# A Nanobody Against a PqqD Family Chaperone: Side Chains at the Interface

## The target and its site

The target is a PqqD family peptide modification chaperone from an Actinomycetes bacterium, possibly one domain of a longer protein. Proteins of this family typically hold a peptide while partner enzymes modify it. The binder is a nanobody of 119 residues. Every structure and every outcome here is computed by a prediction model; no assay has measured any of them.

Target sequence: MVIWSRAGNVLWRSVPGYLVLATDGGTPSEVFGSGSEVWELLQHPVETEALVTALAEAYSTTVELVRPAVERLLEQLLAGGYVEQTG

Starting binder sequence: QVQLVESGGGLVQPGGSLRLSCAASGSISSLHLVGWYRQAPGEQRESVASMPRSGGTNYADSVKGRFTISRDNAKNTVALQMNSLKPEDTAVYYCHALRFRRREFYDYWGQGTQVTVSS

Predicted starting complex, target first:
């Protein structure tokens, strides 16, 4: 099981459909769509499956339809240094 | 430092239209986000519409299809066209800008302009 959490020292701002993030010394990254909602759910450490389930429920759709997009977003956030994974 | 000044608020009947304008003291093309918030008495300030520097627009669900945000980079203005106004749109509307510089995000707010939708 992989647990995701926000990395330390991340600056951010969000509005519906838009999230902007920056680490120390980095340029800001913009994330559109459900990224702001994913970021909100990461206020506390969360397993990948719990995150995918919460988003599927929020968008009234299936886990199978949501999972690929959520996993790609988590990989993007990880590559940017905005999240950490354990497990 | 960015100064923002709103105008165009007022009293309008339900179903009517208003256009809000926000003049900025500096170039808006360099700001990461420009937008509009509103706050009714006793409620939390909420995002209404926004435009990232990279393009596109975002709207709160309650105003989609009725409100349109736009900007004029040459005149350093941001506008909010509000159509099909409802009594629940009554609020103070604030222009907002977000700047990222020197490793920090800075928020700038206007003084607000009152919009009242009442029969």
């Amino acid at each position: 099981m992989v647990i995701w959490s926000r990395a330390g020292n991340v600056l951010w701002r969000s509005v519906p459909g838009y999230l902007v993030l920056a680490t120390d010394g980095g340029t800001p990254s913009e994330v559109f769509g459900s990224g702001s909602e994913v970021w909100e759910l990461l206020q506390h450490p969360v397993e990948t499956e719990a995150l995918v389930t919460a988003l599927a429920e929020a968008y009234s759709t299936t886990v199978e339809l949501v999972r690929p997009a959520v996993e790609r977003l988590l990989e993007q956030l990880l590559a940017g240094g905005y999240v950490e994974q354990t497990g | 430092q960015v100064q923002l000044v709103e105008s165009g608020g007022g009293l309008v009947q339900p179903g009517g239209s208003l256009r809000l304008s926000c003049a900025a003291s500096g170039s808006i093309s360099s700001l990461h986000l420009v937008g509009w918030y509103r706050q009714a008495p006793g409620e939390q300030r909420e995002s209404v519409a926004s435009m990232p520097r990279s393009g596109g627009t975002n709207y709160a669900d309650s105003v989609k299809g009725r409100f349109t945000i736009s900007r004029d980079n040459a005149k350093n203005t941001v506008a909010l066209q509000m159509n099909s106004l409802k009594p629940e749109d009554t609020a103070v509307y604030y222009c907002h800008a977000l700047r990222f510089r020197r490793r920090e995000f800075y928020d700038y707010w206007g003084q607000g302009t009152q919009v009242t939708v009442s029969s």

The site combines strand residues (L11, W12, R13, S14, V15, Y18, V20, A22, E30, F32) with loop residues (P16, G17, D24, G25, G26, P28). It is largely greasy, with a positive charge at R13 and negative charges at D24 and E30.

In the starting model, binder CDR1 places H32 against target P28 and L33 against V15 and Y18. From CDR2, P52 packs against Y18 and F32, and S54 hydrogen-bonds to E30; framework residue S47 rests on V15. CDR3 supplies the most contacts: L98 on R13, F100 on A22 and P28, R103 on G25, F105 across L11, W12, R13, V20 and A22, and D107 in a salt bridge with R13.

Each trial is compared with the parent, the best design so far, which at first is the starting binder.

## CDR1 centre and the CDR3 acid

Trial 1 is L33I, in CDR1. If the binder is given L33I, it will likely bind the target worse, so the parent stays. L33 packs on target V15 and Y18; I33 keeps Y18 but trades V15 for V20. Nearby, S47 moves from V15 to P16, and R103 gains a salt bridge with D24. Both side chains are greasy and similar in size, so the difference probably lies in shape.

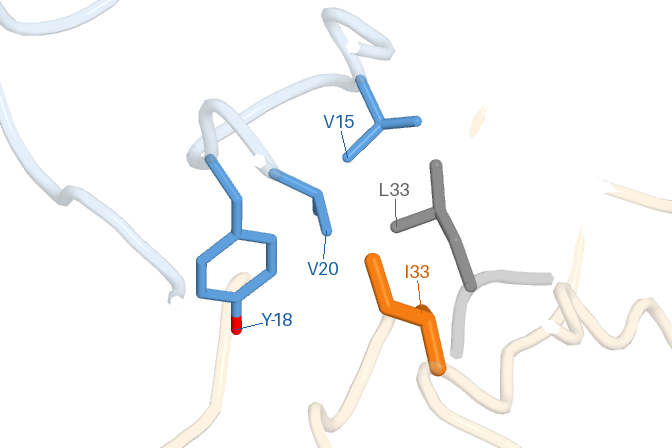
Close-up of L33I, with the old side chain in gray, the new one in orange and target residues V15, Y18 and V20 in blue. These views use one predicted model apiece and draw its polar contacts as dashes; the text goes by what most predictions agree on, which may be fewer bonds.

Trial 2 is D107W, near the end of CDR3. Predicted affinity class for D107W: severely compromised. The parent is kept. D107 forms a salt bridge with target R13, whereas the model cannot place W107 with confidence. Tryptophan carries no negative charge to pair with R13, which likely contributes to the loss.

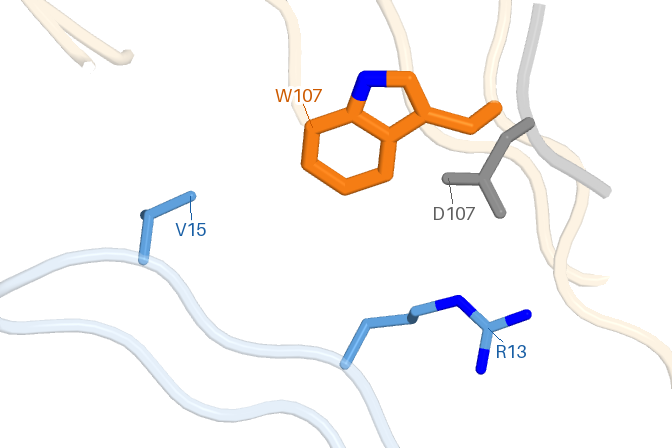
Close-up of D107W, with target residues R13 and V15.

Trial 3 is D107G, at the same position. Against the parent, D107G is predicted to leave a far poorer binder, and it is not carried forward. The starting point is again the salt bridge with R13, and again the variant has no reliable pose. Glycine is small where tryptophan is bulky, but neither has a charge, so the missing acid is the simplest shared explanation.

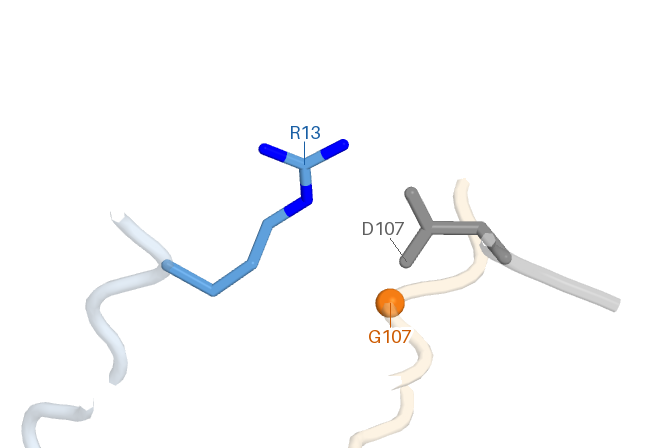
Close-up of D107G, with target residue R13.

## The CDR2 edge and the greasy centre

Trial 4 is N58I, at the end of CDR2. If the binder is given N58I, it will likely bind the target better, and the changed design becomes the parent. N58 makes only light contact with target P16, G17 and Y18; I58 packs firmly on Y18. A greasy side chain probably suits the aromatic ring of Y18 better than a polar amide does.

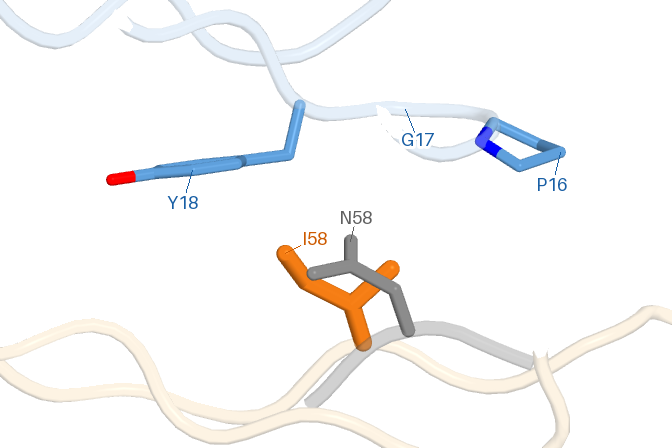
Close-up of N58I, with target residues P16, G17 and Y18.

Trial 5 is F105Y, in CDR3. Predicted affinity class for F105Y: severely compromised. The parent stays. In it, F105 covers target L11, W12, R13, V20, A22 and P28, and its backbone hydrogen-bonds to R13. With Y105 the model offers no dependable pose. Tyrosine is phenylalanine plus a polar hydroxyl, which may be costly in such greasy surroundings.

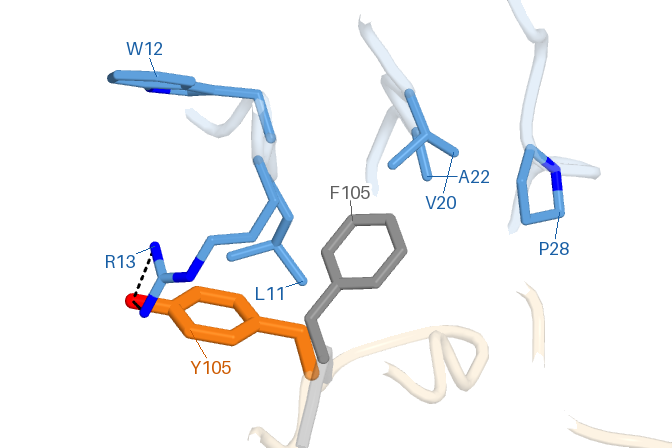
Close-up of F105Y, with target residues L11, W12, R13, V20, A22 and P28.

Trial 6 is L33D, returning to CDR1. Against the parent, L33D is predicted to leave a much poorer binder, so it is dropped. L33 now packs on target Y18 alone, and D33 yields no trustworthy placement. A charged side chain is likely a poor replacement for a greasy one beside an aromatic ring.

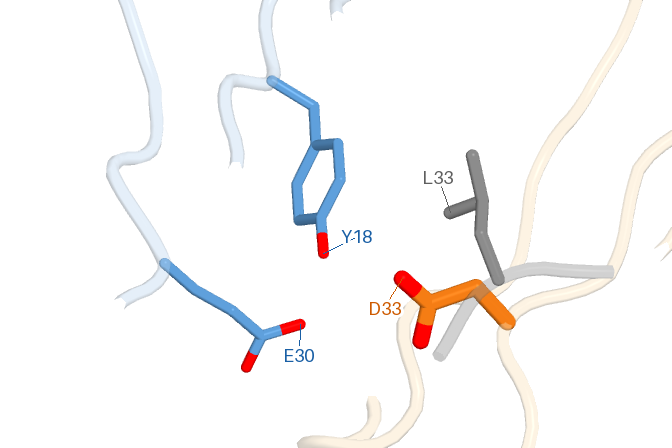
Close-up of L33D, laid onto the earlier design's pose, with target residues Y18 and E30.

Trial 7 is F100W, in CDR3. If the binder is given F100W, it will likely bind the target better, and W100 joins I58 in the new parent. F100 packs on target A22 and P28; W100 keeps both and adds L11. The larger aromatic surface plausibly accounts for the gain.

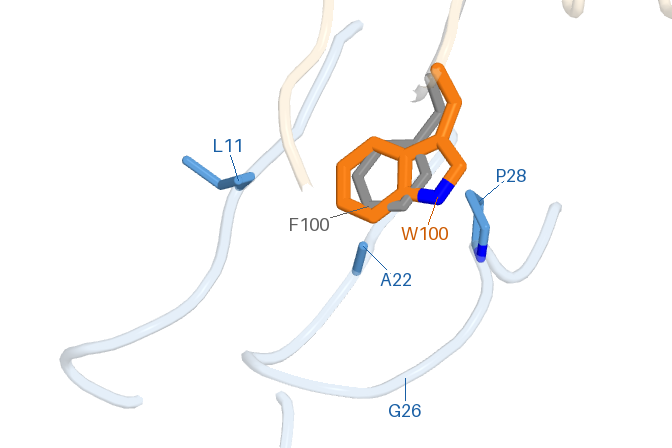
Close-up of F100W, with target residues L11, A22, G26 and P28.

Trial 8 is L33F, in CDR1. Predicted affinity class for L33F: compromised. The parent, with L33, is retained. Both L33 and F33 pack on target Y18, so the listed contacts do not explain the drop. The bulkier ring may simply fit less well.

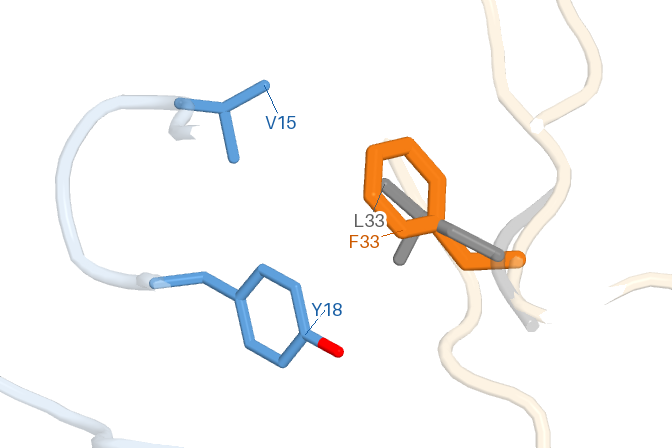
Close-up of L33F, with target residues V15 and Y18.

## The middle of CDR2

Trial 9 is R53K. Against the parent, R53K is predicted to leave the binder essentially unchanged, and it is not adopted. R53 only grazes target E30, and K53 does the same. The positive charge is preserved and the contact is slight either way, so little seems to be at stake.

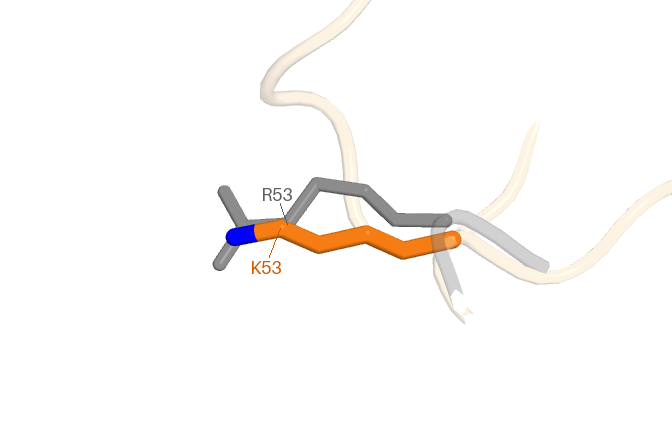
Close-up of R53K, where no target residue is near enough to be drawn.

Trial 10 is R53S, at the same position. If the binder is given R53S, it will likely bind the target about as well as before, and the parent stands. S53 has no lasting contact with the target, while H32 gains a hydrogen bond to target Y18. Since even the loss of the positive charge changes little, the light touch on E30 probably contributes little.

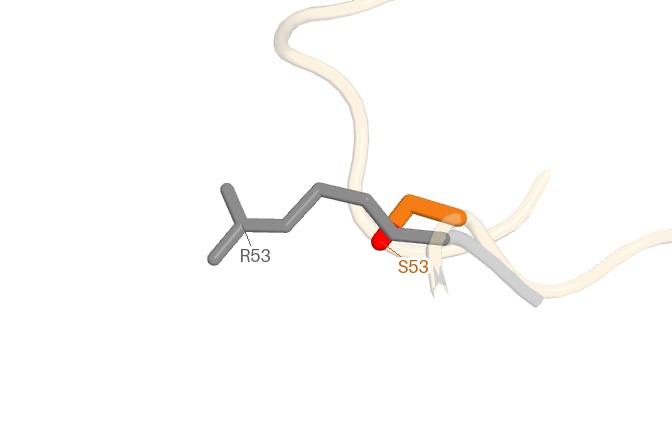
Close-up of R53S, where no target residue is near enough to be drawn.

## The start of CDR3 and the CDR1 tip

Trial 11 is L98N. Predicted affinity class for L98N: severely compromised. The parent is kept. L98 packs on target R13, but N98 has only a faint contact there. Asparagine is polar and offers less greasy surface to lie against the arginine, a likely part of the loss.

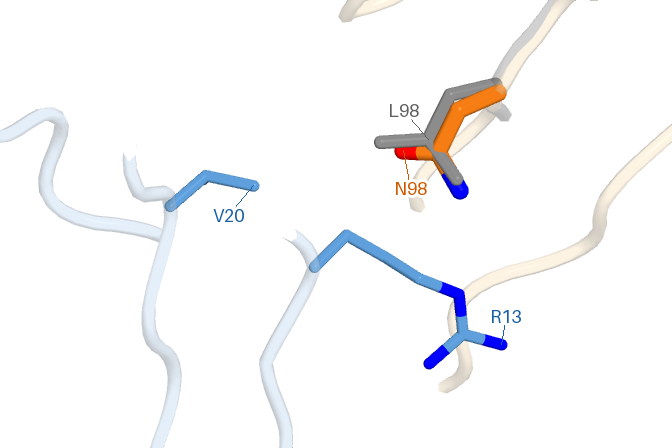
Close-up of L98N, with target residues R13 and V20.

Trial 12 is W100R, at the position already changed from phenylalanine. Against the parent, W100R is predicted to leave a far poorer binder, so W100 remains. W100 packs on target L11, A22 and P28; for R100 the model finds no convincing pose. The change replaces a broad aromatic surface with a positive charge, a poor match for three greasy neighbours.

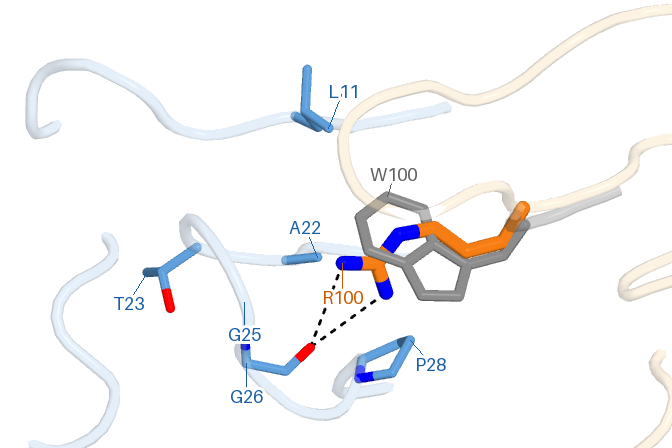
Close-up of W100R, with target residues L11, A22, T23, G25, G26 and P28.

Trial 13 is H32L, in CDR1. If the binder is given H32L, it will likely bind the target better, and L32 is carried forward with I58 and W100. The contacts do not explain this: H32 packs on target P28, while L32 only brushes Y18 and V20, and F105 also gives up its contact with P28. Leucine's greasier character may suit the site, but that is a tentative reading.

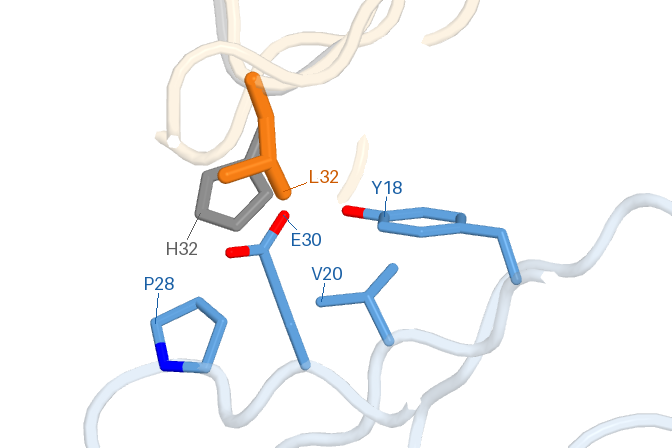
Close-up of H32L, with target residues Y18, V20, P28 and E30.

## The CDR3 core and its surroundings

Trial 14 is F105W. Predicted affinity class for F105W: severely compromised. The parent keeps F105, which packs on target L11, W12, R13, V20 and A22 and hydrogen-bonds to R13 through its backbone. W105 retains most of that packing and reaches P28, but loses A22 and the backbone bond. Elsewhere R103 packs on D24, and D107 no longer packs on R13. The larger side chain is probably too big for this place.

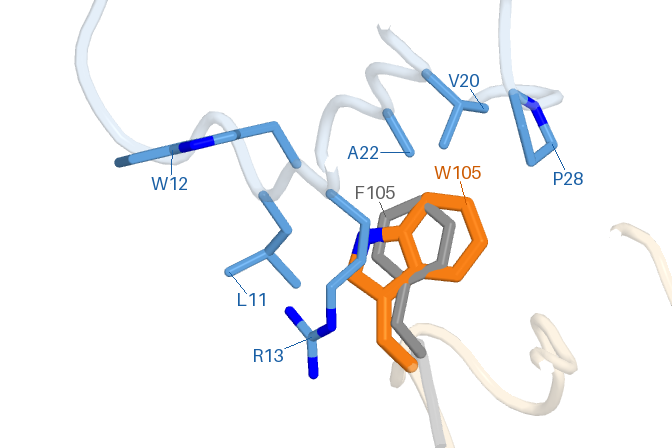
Close-up of F105W, with target residues L11, W12, R13, V20, A22 and P28.

Trial 15 is E104R, next to F105. Against the parent, E104R is predicted to leave the binder about the same, and it is not taken up. Both E104 and R104 touch target L11 only lightly. R103 gains a salt bridge with D24, while F105 loses its packing on A22. The reversed charge appears to matter little at a position with so little contact.

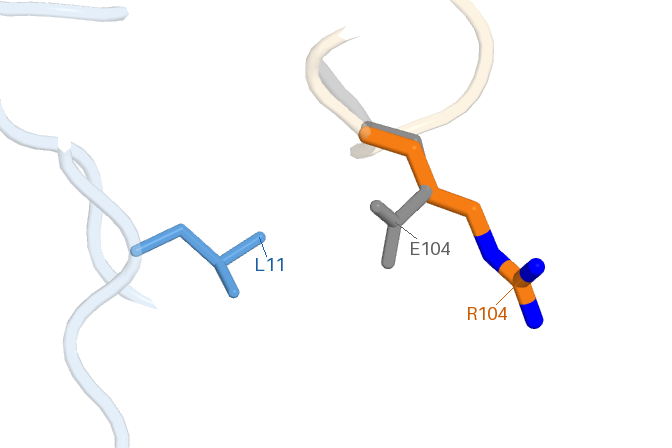
Close-up of E104R, with target residue L11.

Trial 16 is F105Q. If the binder is given F105Q, it will likely bind the target far worse, so F105 stays. Of the broad packing made by F105, Q105 keeps only R13, to which it also hydrogen-bonds. W100 picks up W12, V20 and L21, but D107 stops packing on R13. Glutamine is polar and has no ring, so it likely cannot replace the lost greasy surface.

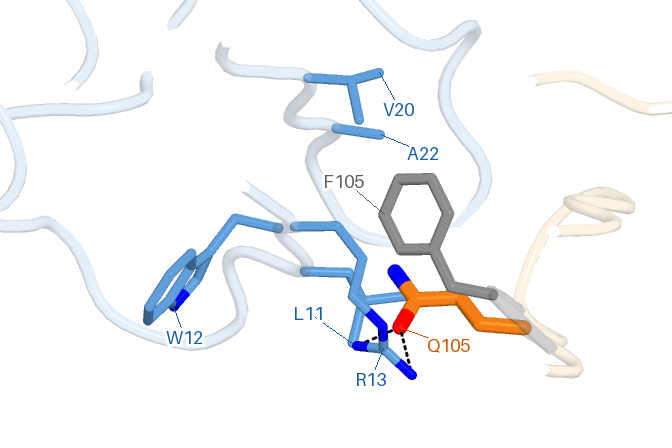
Close-up of F105Q, with target residues L11, W12, R13, V20 and A22.

Trial 17 is G56R, in CDR2. Predicted affinity class for G56R: essentially unaltered. The parent is kept. G56 has no steady contact with the target; R56 packs on F32, and I58 now reaches F32 too. The hydrogen bond from S54 to E30 disappears, however, and this loss may offset the new packing.

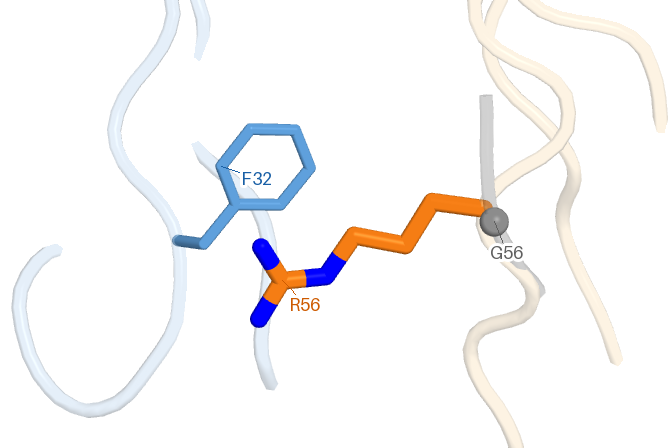
Close-up of G56R, with target residue F32.

## The final interface

The best design is the starting binder with N58I, F100W and H32L. It is predicted to bind far better than the start, with a confidently modelled interface.

Final binder sequence: QVQLVESGGGLVQPGGSLRLSCAASGSISSLLLVGWYRQAPGEQRESVASMPRSGGTIYADSVKGRFTISRDNAKNTVALQMNSLKPEDTAVYYCHALRWRRREFYDYWGQGTQVTVSS

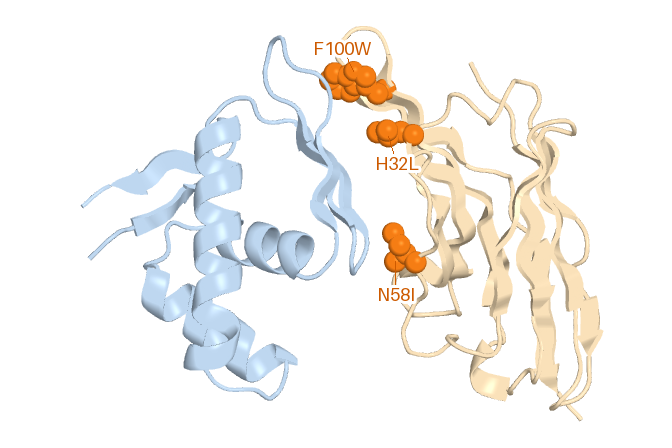
The whole final complex, with the target in pale blue, the binder in pale orange and the side chains that differ from the start as orange spheres.

## What this target wants from a binder

The predictions favor a greasy, aromatic CDR3 centre held beside a negative charge. At 105, phenylalanine is preferred: tyrosine, tryptophan and glutamine all fall far behind, so neither aromaticity nor size alone is enough. At 100, a large aromatic that can cover L11, A22 and P28 does best, and a positive charge is to be avoided. At 107, the acid that pairs with R13 should stay, since neither a bulky nor a tiny uncharged residue replaces it. At 98, leucine against R13 is favored over polar asparagine.

Around Y18, the predictions favor leucine at 33, where isoleucine and phenylalanine do worse and aspartate much worse, and isoleucine over asparagine at 58. Leucine also beats histidine at 32, for reasons the contacts leave open.

Positions 53, 56 and 104 tolerate the changes tried, so they offer room to vary but no demonstrated gain. New contacts alone are a weak guide: several variants gain some without any predicted benefit.